Q: What is the starting design, and how does it sit on its target?

A: It is a nanobody directed at a bacterial DUF985 domain-containing protein. All structures and outcomes here are computed, and no measurement confirms them.

Target: MTGAGESEAARLIADLALAPHPEGGWYRETWRADAADGARPSGTAILFLLEEGQRSHWHRVDATEIWLWHAGSPLRLSVAGGDGGEDDAGEEVREVRLGGDLLAGEIPQYVIAPHRWQAAAADRGWALVSCVVSPGFRFEGFELAPPGWSPDGA

Starting nanobody: QVQLVESGGGSVQAGGSLRLSCAASGQTLRYWPMGWFRQAPGKEREGVAALYGESGKTYYADSVKGRFTVSLDNAKNTVYLQMNSLKPEDTALYYCAAITPPYGGLGSLDGVAYWGQGTQVTVSA

In silico complex, binder last:
């Protein structure tokens, strides 16, 4: 995270107080719904930033996840799995371009069903999104794939 | 924030064994890929071993394969490096690291999110 001067991504990471995520990239939880003791919150939200060249590695969660693009370059979001989001080898991977240029076919929001494998790449520059998880995110429901693994065997 | 604290370093004769520990606070290591790196005097820091996720998948540098073993104790939130059949060339400052994608392979410093302060291992002939 360096350059001749401080990069835009570095400034955003500092200004938004983001920290590294085990899946890759930088995040901060900005909202967690109130819940009774022992109950799962109805939702959580994070800000999530990928620097140019960074990836969110293949992972899945036990809840619905919504990616919402905010700023930077378009983000390549990859999703695999059918209903139930199992780790079926050879499952087809769909890619969407998450971004703000709607007339060029970028979409600003994408909903991922529970248990589907997902990954993201910031191929064209840094990208800032929110990720909303409902019911709320918990690490007990988070699974990060081994290095080099992909759902289509690539 | 994650803090990583190594311990277990020391002096040992060639052929001996040491077990390094890396205790974490701030977050559970269960969800973090963890690596061990080392830096010998006058050399660049290099990757030694890594433990990737709950799957238990591990990677080792060729120079330590068969001699070193990495493991995780979730209850103690501690990752270990068991070092057997030590050689003088294993002398180095050993660092624990929490790794985040993109993974650049075992020897890569890319993707280290948090470093420990290091523990010295000295192997005499």
């Amino acid at each position: 995270m360096t350059g001749a001067g401080e990069s835009e991504a570095a400034r955003l990471i500092a200004d938004l107080a983001l920290a590294p995520h085990p899946e890759g990239g930088w995040y901060r939880e900005t909202w967690r719904a109130d819940a009774a003791d022992g109950a799962r919150p109805s939702g959580t939200a994070i800000l999530f930033l990928l620097e140019e060249g960074q990836r969110s590695h293949w992972h899945r969660v036990d809840a619905t996840e919504i990616w919402l693009w905010h700023a930077g370059s378009p983000l390549r979001l990859s999703v695999a799995g059918g209903d139930g989001g199992e780790d079926d080898a050879g499952e087809e991977v769909r890619e969407v371009r998450l971004g703000g240029d709607l007339l060029a076919g970028e979409i600003p929001q994408y909903v991922i069903a529970p248990h589907r494998w997902q990954a993201a790449a910031a191929d064209r520059g840094w990208a800032l999104v929110s990720c909303v998880v409902s019911p709320g995110f918990r690490f007990e429901g988070f699974e990060l794939a081994p290095p080099g693994w992909s759902p289509d065997g690539a | 924030q994650v803090q990583l604290v190594e311990s277990g370093g020391g002096s040992v004769q060639a052929g001996g064994s040491l077990r390094l520990s890396c205790a974490a606070s701030g977050q559970t290591l269960r969800y973090w890929p963890m690596g061990w790196f080392r830096q010998a005097p006058g050399k660049e820091r290099e990757g030694v071993a890594a433990l990737y996720g709950e799957s238990g998948k591990t990677y080792y540098a060729d120079s330590v394969k068969g001699r070193f073993t990495v493991s995780l104790d979730n209850a103690k939130n501690t990752v270990y490096l068991q070092m057997n059949s030590l050689k003088p060339e294993d002398t180095a400052l050993y660092y624990c690291a929490a790794i985040t994608p993109p993974y650049g392979g075992l020897g890569s410093l890319d993707g280290v999110a948090y470093w420990g302060q290091g523990t010295q291992v000295t192997v005499s002939a």

Numbering runs sequentially along each chain, without an antibody scheme. The binder's W32 lies against target P20, H21 and P22, with binder A113 and Y114 also on P20. Binder T100 hydrogen-bonds to the backbone of target H21 and G24, while binder P101 and Y103 meet target H57. Binder Y31, P33 and Y52 rest on target F139, L144 and P147, respectively.

Q: What does W32→L in CDR1 do?

A: It ranks far worse than the start. Tryptophan covers target P20, H21 and P22, whereas the leucine variant cannot be placed reliably. That run of rings probably needs a broad, flat partner.

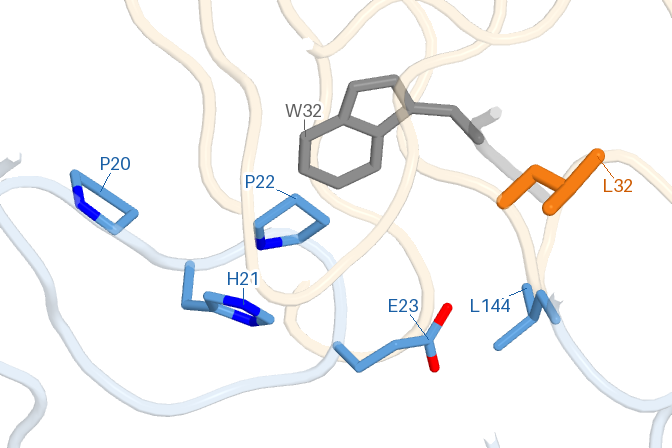
W32→L near target P20, H21 and P22, with the old side chain gray, the new one orange and target residues blue. The close-ups each come from a single predicted structure, whose polar contacts are dashed; the text follows the consensus of the predictions, so the two can differ.

Q: How about Y31→Q in CDR1 with Y103→I in CDR3?

A: The pair is computed to be strongly unfavorable. The tyrosines touch target F139 (from 31) and H57 and P147 (from 103), and without them no dependable pose emerges. Either edit could be responsible.

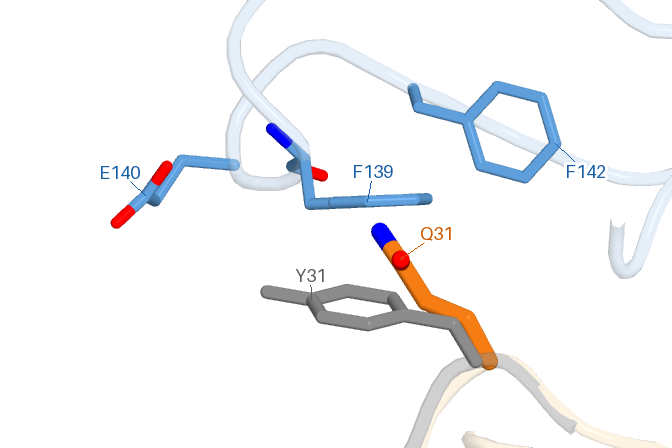
Y31→Q laid onto the earlier pose, near target F139, E140 and F142.

Q: And T100→S in CDR3?

A: This variant underperforms in silico. Threonine bonds to the backbone of target H21 and G24. Serine retains a hydroxyl, yet its binding position is uncertain, so threonine's methyl may help orient the bonds.

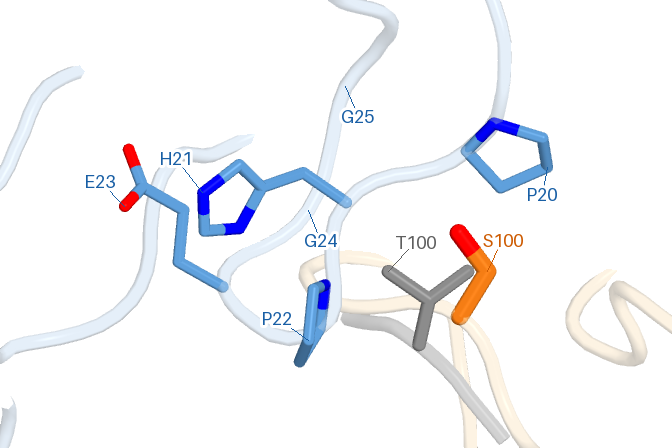
T100→S laid onto the earlier pose, near target H21 and G24.

Q: What happens with Y31→I?

A: The modelled interface improves, making this the best design so far. Tyrosine meets only target F139, while isoleucine reaches both F139 and P22. A branched, nonpolar side chain appears to fit well between those rings.

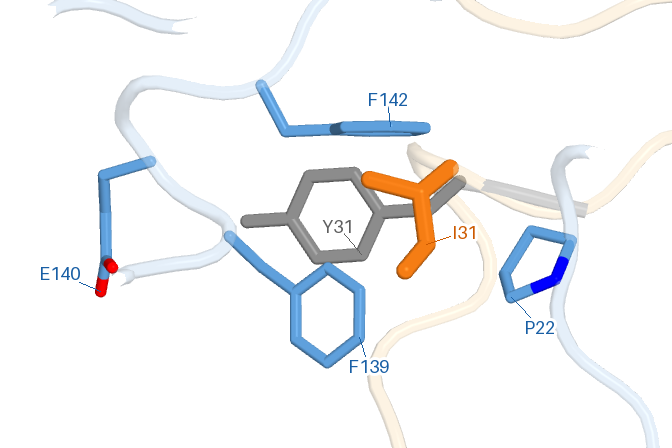
Y31→I beside target P22 and F139.

Q: With I31 carried forward, what does P101→Q in CDR3 do?

A: It ranks worse. Proline nestles against target E23, G24 and H57, but glutamine holds no lasting contact. Binder Y59 picks up target P147, apparently too little to replace a compact ring that also stiffens the loop.

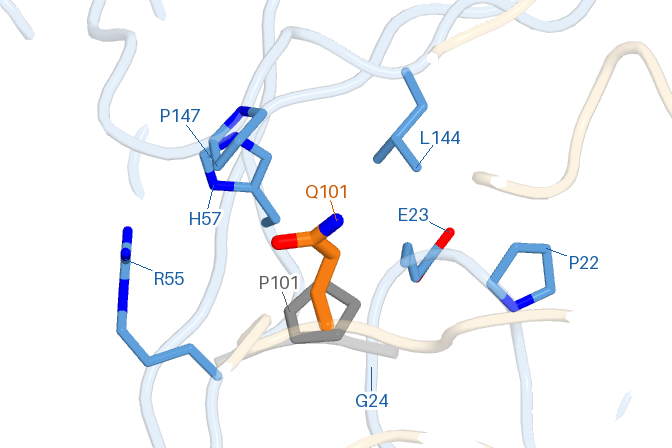
P101→Q near target E23, G24 and H57.

Q: What if P101→Q comes with I31→V and Y114→T?

A: The modelled interface deteriorates sharply. No trustworthy pose remains to preserve the contacts of I31 with target P22 and F139, P101 with target E23, G24 and H57, or Y114 with target P20. P101→Q alone costs less, so shrinking one or both of the others probably adds to the loss.

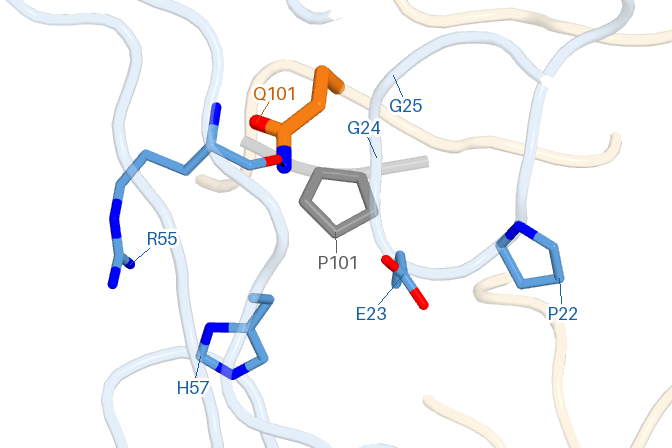
P101→Q near target E23, G24, R55 and H57.

Q: How do R30→W, Y103→F and Y114→F fare?

A: Together they are predicted to diminish binding greatly. In the best design so far, R30 bonds to target F139's backbone, Y103 meets target H57 and P147, and Y114 meets target P20. The variant has no clear placement, and the effect of losing arginine cannot be separated from that of losing two hydroxyls.

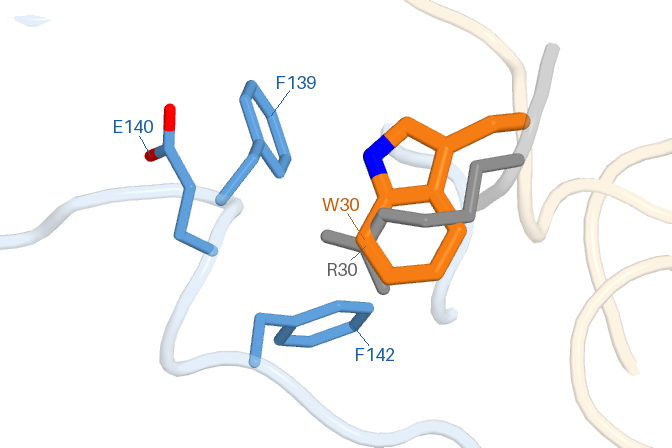
R30→W laid onto the earlier pose, near target F139, E140 and F142.

Q: What about Y114→W alone, at the end of CDR3?

A: It underperforms in silico. Both rings lie against target P20, so the larger one finds no new partner. The contacts do not explain the decline.

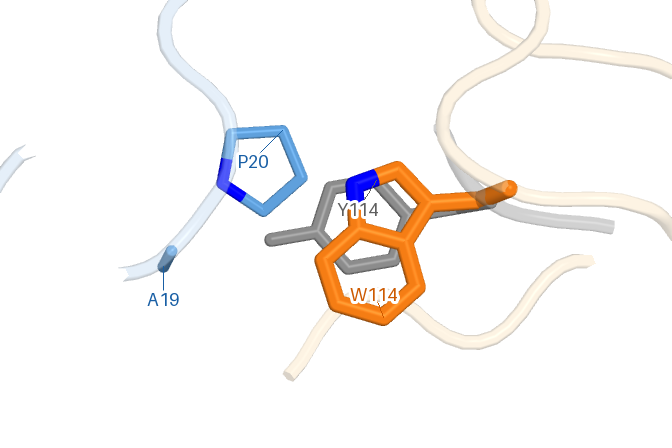
Y114→W beside target A19 and P20.

Q: How does P101→R compare?

A: It ranks far worse. Proline's fit against target E23, G24 and H57 gives way to an uncertain pose. Although arginine could in principle pair with E23, both it and glutamine suggest that a long, flexible side chain suits this spot poorly.

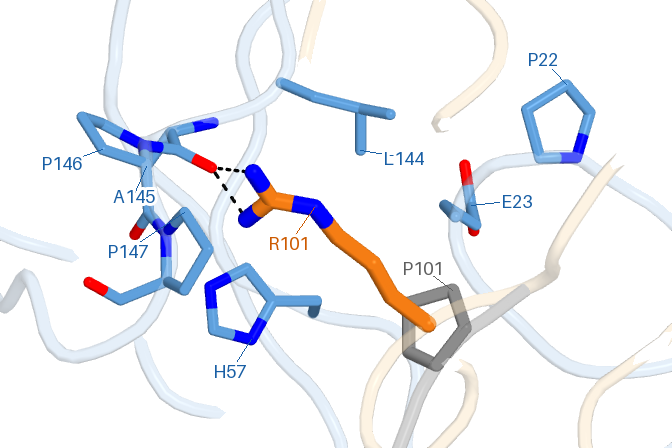
P101→R near target E23, H57, L144 and P147.

Q: And T100→S combined with P101→Q?

A: The combination is computed to be unfavorable. Serine still bonds to target H21's backbone and links to target G24 through its own backbone, but glutamine gives up proline's contacts and only grazes target Q54. The binder shifts: its Y103 leaves target P147, its Y59 arrives there, and its P102 meets target H57 and L144. Keeping those hydrogen bonds is evidently not enough.

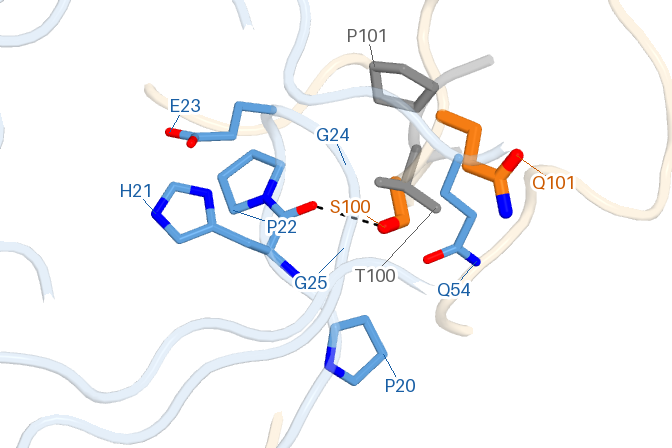
T100→S and P101→Q near target H21, G24 and Q54.

Q: What comes of Y52→I in CDR2 with T100→E and P101→F?

A: The variant underperforms badly in silico and cannot be positioned with any certainty. It alters Y52's contact with target P147, T100's bonds to target H21 and G24, and P101's fit beside them. Glutamate cannot donate hydrogen bonds as threonine does, which may contribute, but no edit is isolated.

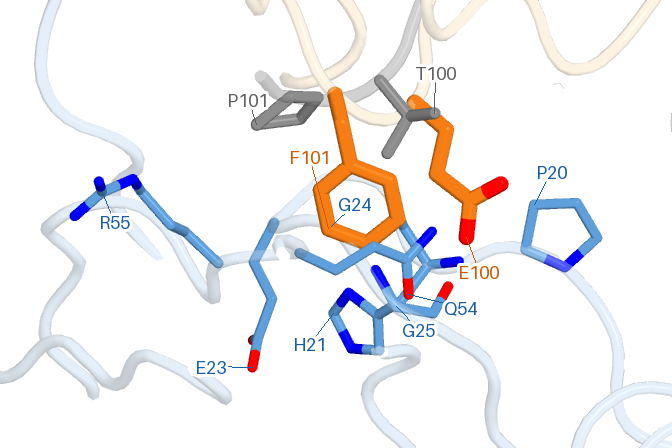
P101→F and T100→E laid onto the earlier pose, near target H21, E23 and G24.

Q: What about G53→A in CDR2 and P102→A in CDR3?

A: They are predicted to boost binding, and this becomes the best design so far. Neither original residue has a consistent target contact, nor does A53, but A102 meets target R55. The pose shifts, with binder T100 gaining a bond to target P22's backbone and binder Y59 reaching target P147. Binder P101 trades target E23 and G24 for L144, and binder Y103 leaves target H57. Removing proline may let CDR3 settle differently, though A53 could matter too.

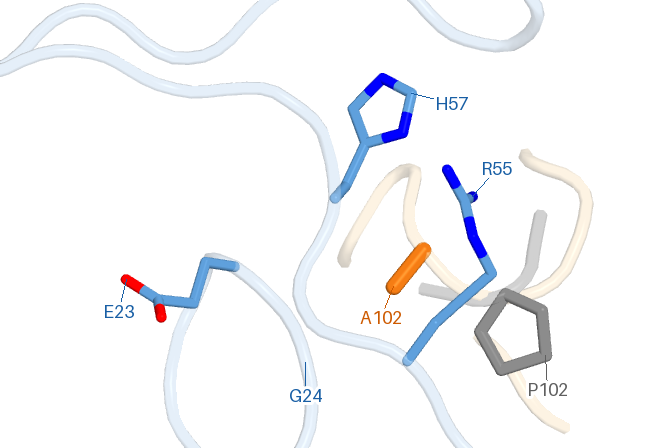
P102→A near target R55 and H57.

Q: Keeping both alanines, what do R30→M, E54→K and G105→D do?

A: This variant outperforms the best design so far in silico and replaces it. Binder R30 and E54 by now only brush target F139. M30 instead rests against target E140, and K54 bonds to the backbone of target F139, E140 and F142. In CDR3, D105 skims target P147, as glycine does. Binder Y52 moves from target P147 to L144, and binder L106 takes up P147. Lysine's amine suits backbone carbonyls near an acidic residue, a plausible source of the gain, though the three edits are not separated.

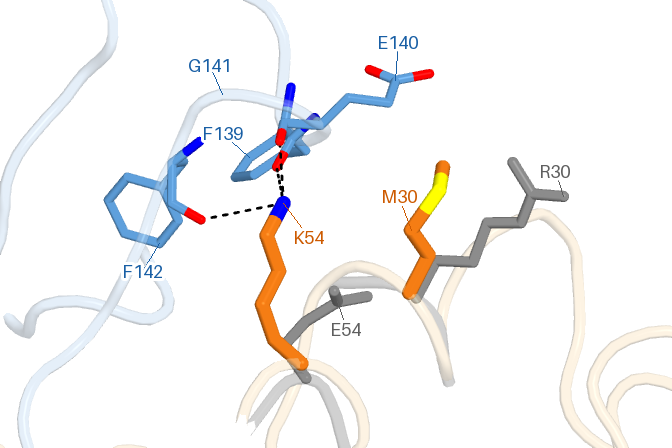
E54→K and R30→M beside target F139, E140, G141 and F142.

Q: On that background, how do Y52→P and T100→R fare?

A: The modelled interface deteriorates severely, leaving no credible pose. Y52 lies against target L144 and bonds to its backbone, while T100 bonds to the backbone of target P22 and G24. Proline lacks tyrosine's reach and hydroxyl, and arginine may crowd threonine's site.

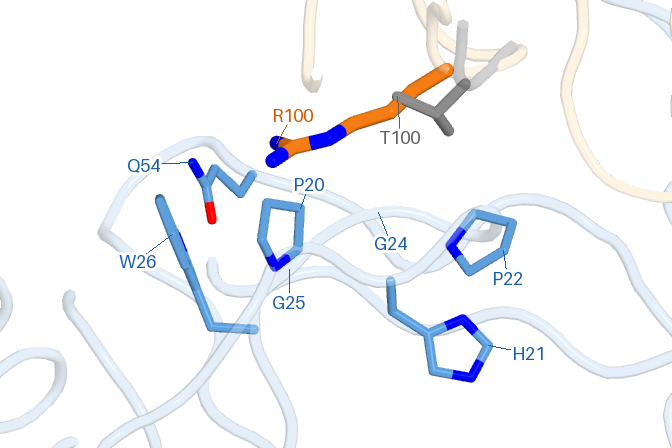
T100→R near target H21, P22, G24 and G25.

Q: And T100→Q with A102→V?

A: These rank far worse. Glutamine bonds to the backbone of target H21 and G25 instead of P22 and G24. Alanine's light contacts with target E23, G24, R55 and H57 become valine's light ones with H57 and P147. Binder Y52 slips from target L144 to P147, binder P101 loses P147, and binder Y103 loses target G24. The added bulk may unseat neighboring residues.

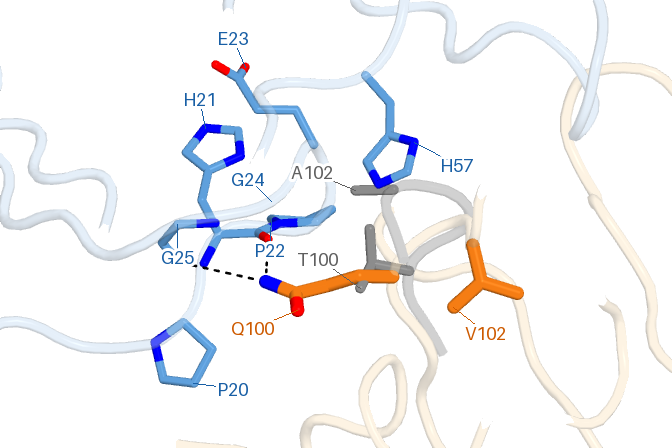
T100→Q and A102→V near target H21, P22, G25 and H57.

Q: What happens with Y52→R, K54→N and T100→S?

A: A large drop in binding is predicted, and the placement becomes unreliable. All three original residues bond to target backbone: Y52 at L144, K54 at F139, E140 and F142, and T100 at P22 and G24. Asparagine lacks lysine's length and charge, and serine is unfavorable earlier, but each edit's share is unknown.

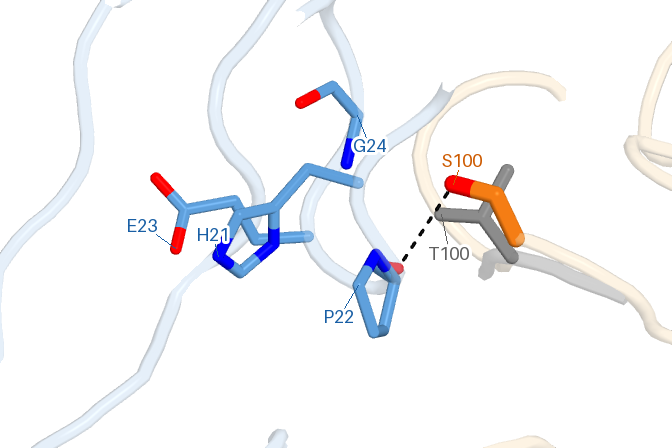
T100→S near target H21, P22, E23 and G24.

Q: How about Y103→D, G104→L and L106→T in CDR3?

A: The set is computed to be unfavorable. Y103 lies against target G24 and Q54 and bonds to G25's backbone, L106 rests on target P147, and G104 brushes it. None of the replacements stays in contact. Binder T100 also loses its bonds to target P22 and G24, although binder Y52 regains target P147. This stretch of loop may help hold T100 in place.

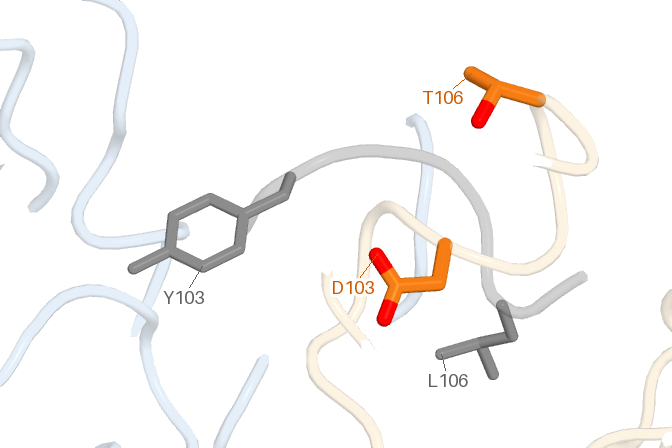
Y103→D and L106→T, with the old binder laid onto the new pose and no target residue close enough to draw.

Q: Which design is best overall?

A: It is the one carrying R30→M, Y31→I, G53→A, E54→K, P102→A and G105→D. It ranks far better than the start and has a confidently predicted interface.

Final nanobody: QVQLVESGGGSVQAGGSLRLSCAASGQTLMIWPMGWFRQAPGKEREGVAALYAKSGKTYYADSVKGRFTVSLDNAKNTVYLQMNSLKPEDTALYYCAAITPAYGDLGSLDGVAYWGQGTQVTVSA

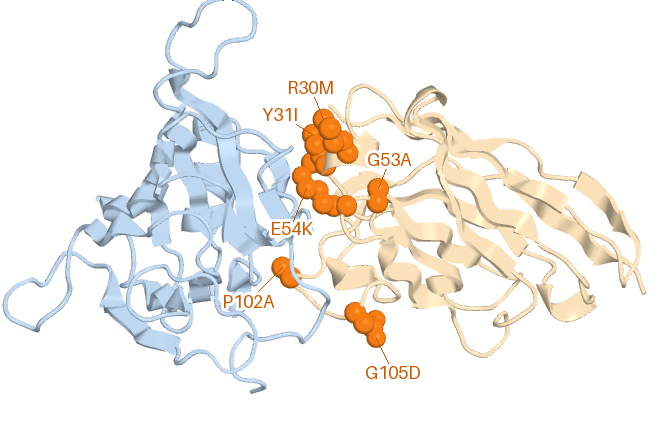
The final complex, with the target pale blue, the binder pale orange and side chains that differ from the start as orange spheres.

Q: What does this target want from a binder?

A: Around target P20 to G25, the predictions favor a broad aromatic ring at binder 32, branched nonpolar isoleucine at 31, threonine's short hydrogen-bonding side chain at 100 and rigid proline at 101. Tyrosine is preferred over tryptophan at 114. These preferences have support from single edits.

With less certainty, because the edits come in groups, they favor lysine at binder 54 toward the backbone of target F139 to F142, methionine at 30 against target E140, and small alanine at 102. Binder Y52, Y103 and L106 supply a ring or nonpolar surface for target L144, G24 and P147, respectively, and both tyrosines also bond to backbone.

The predictions argue against shrinking W32, putting long side chains at 101 or replacing T100, even with a residue that can still form hydrogen bonds.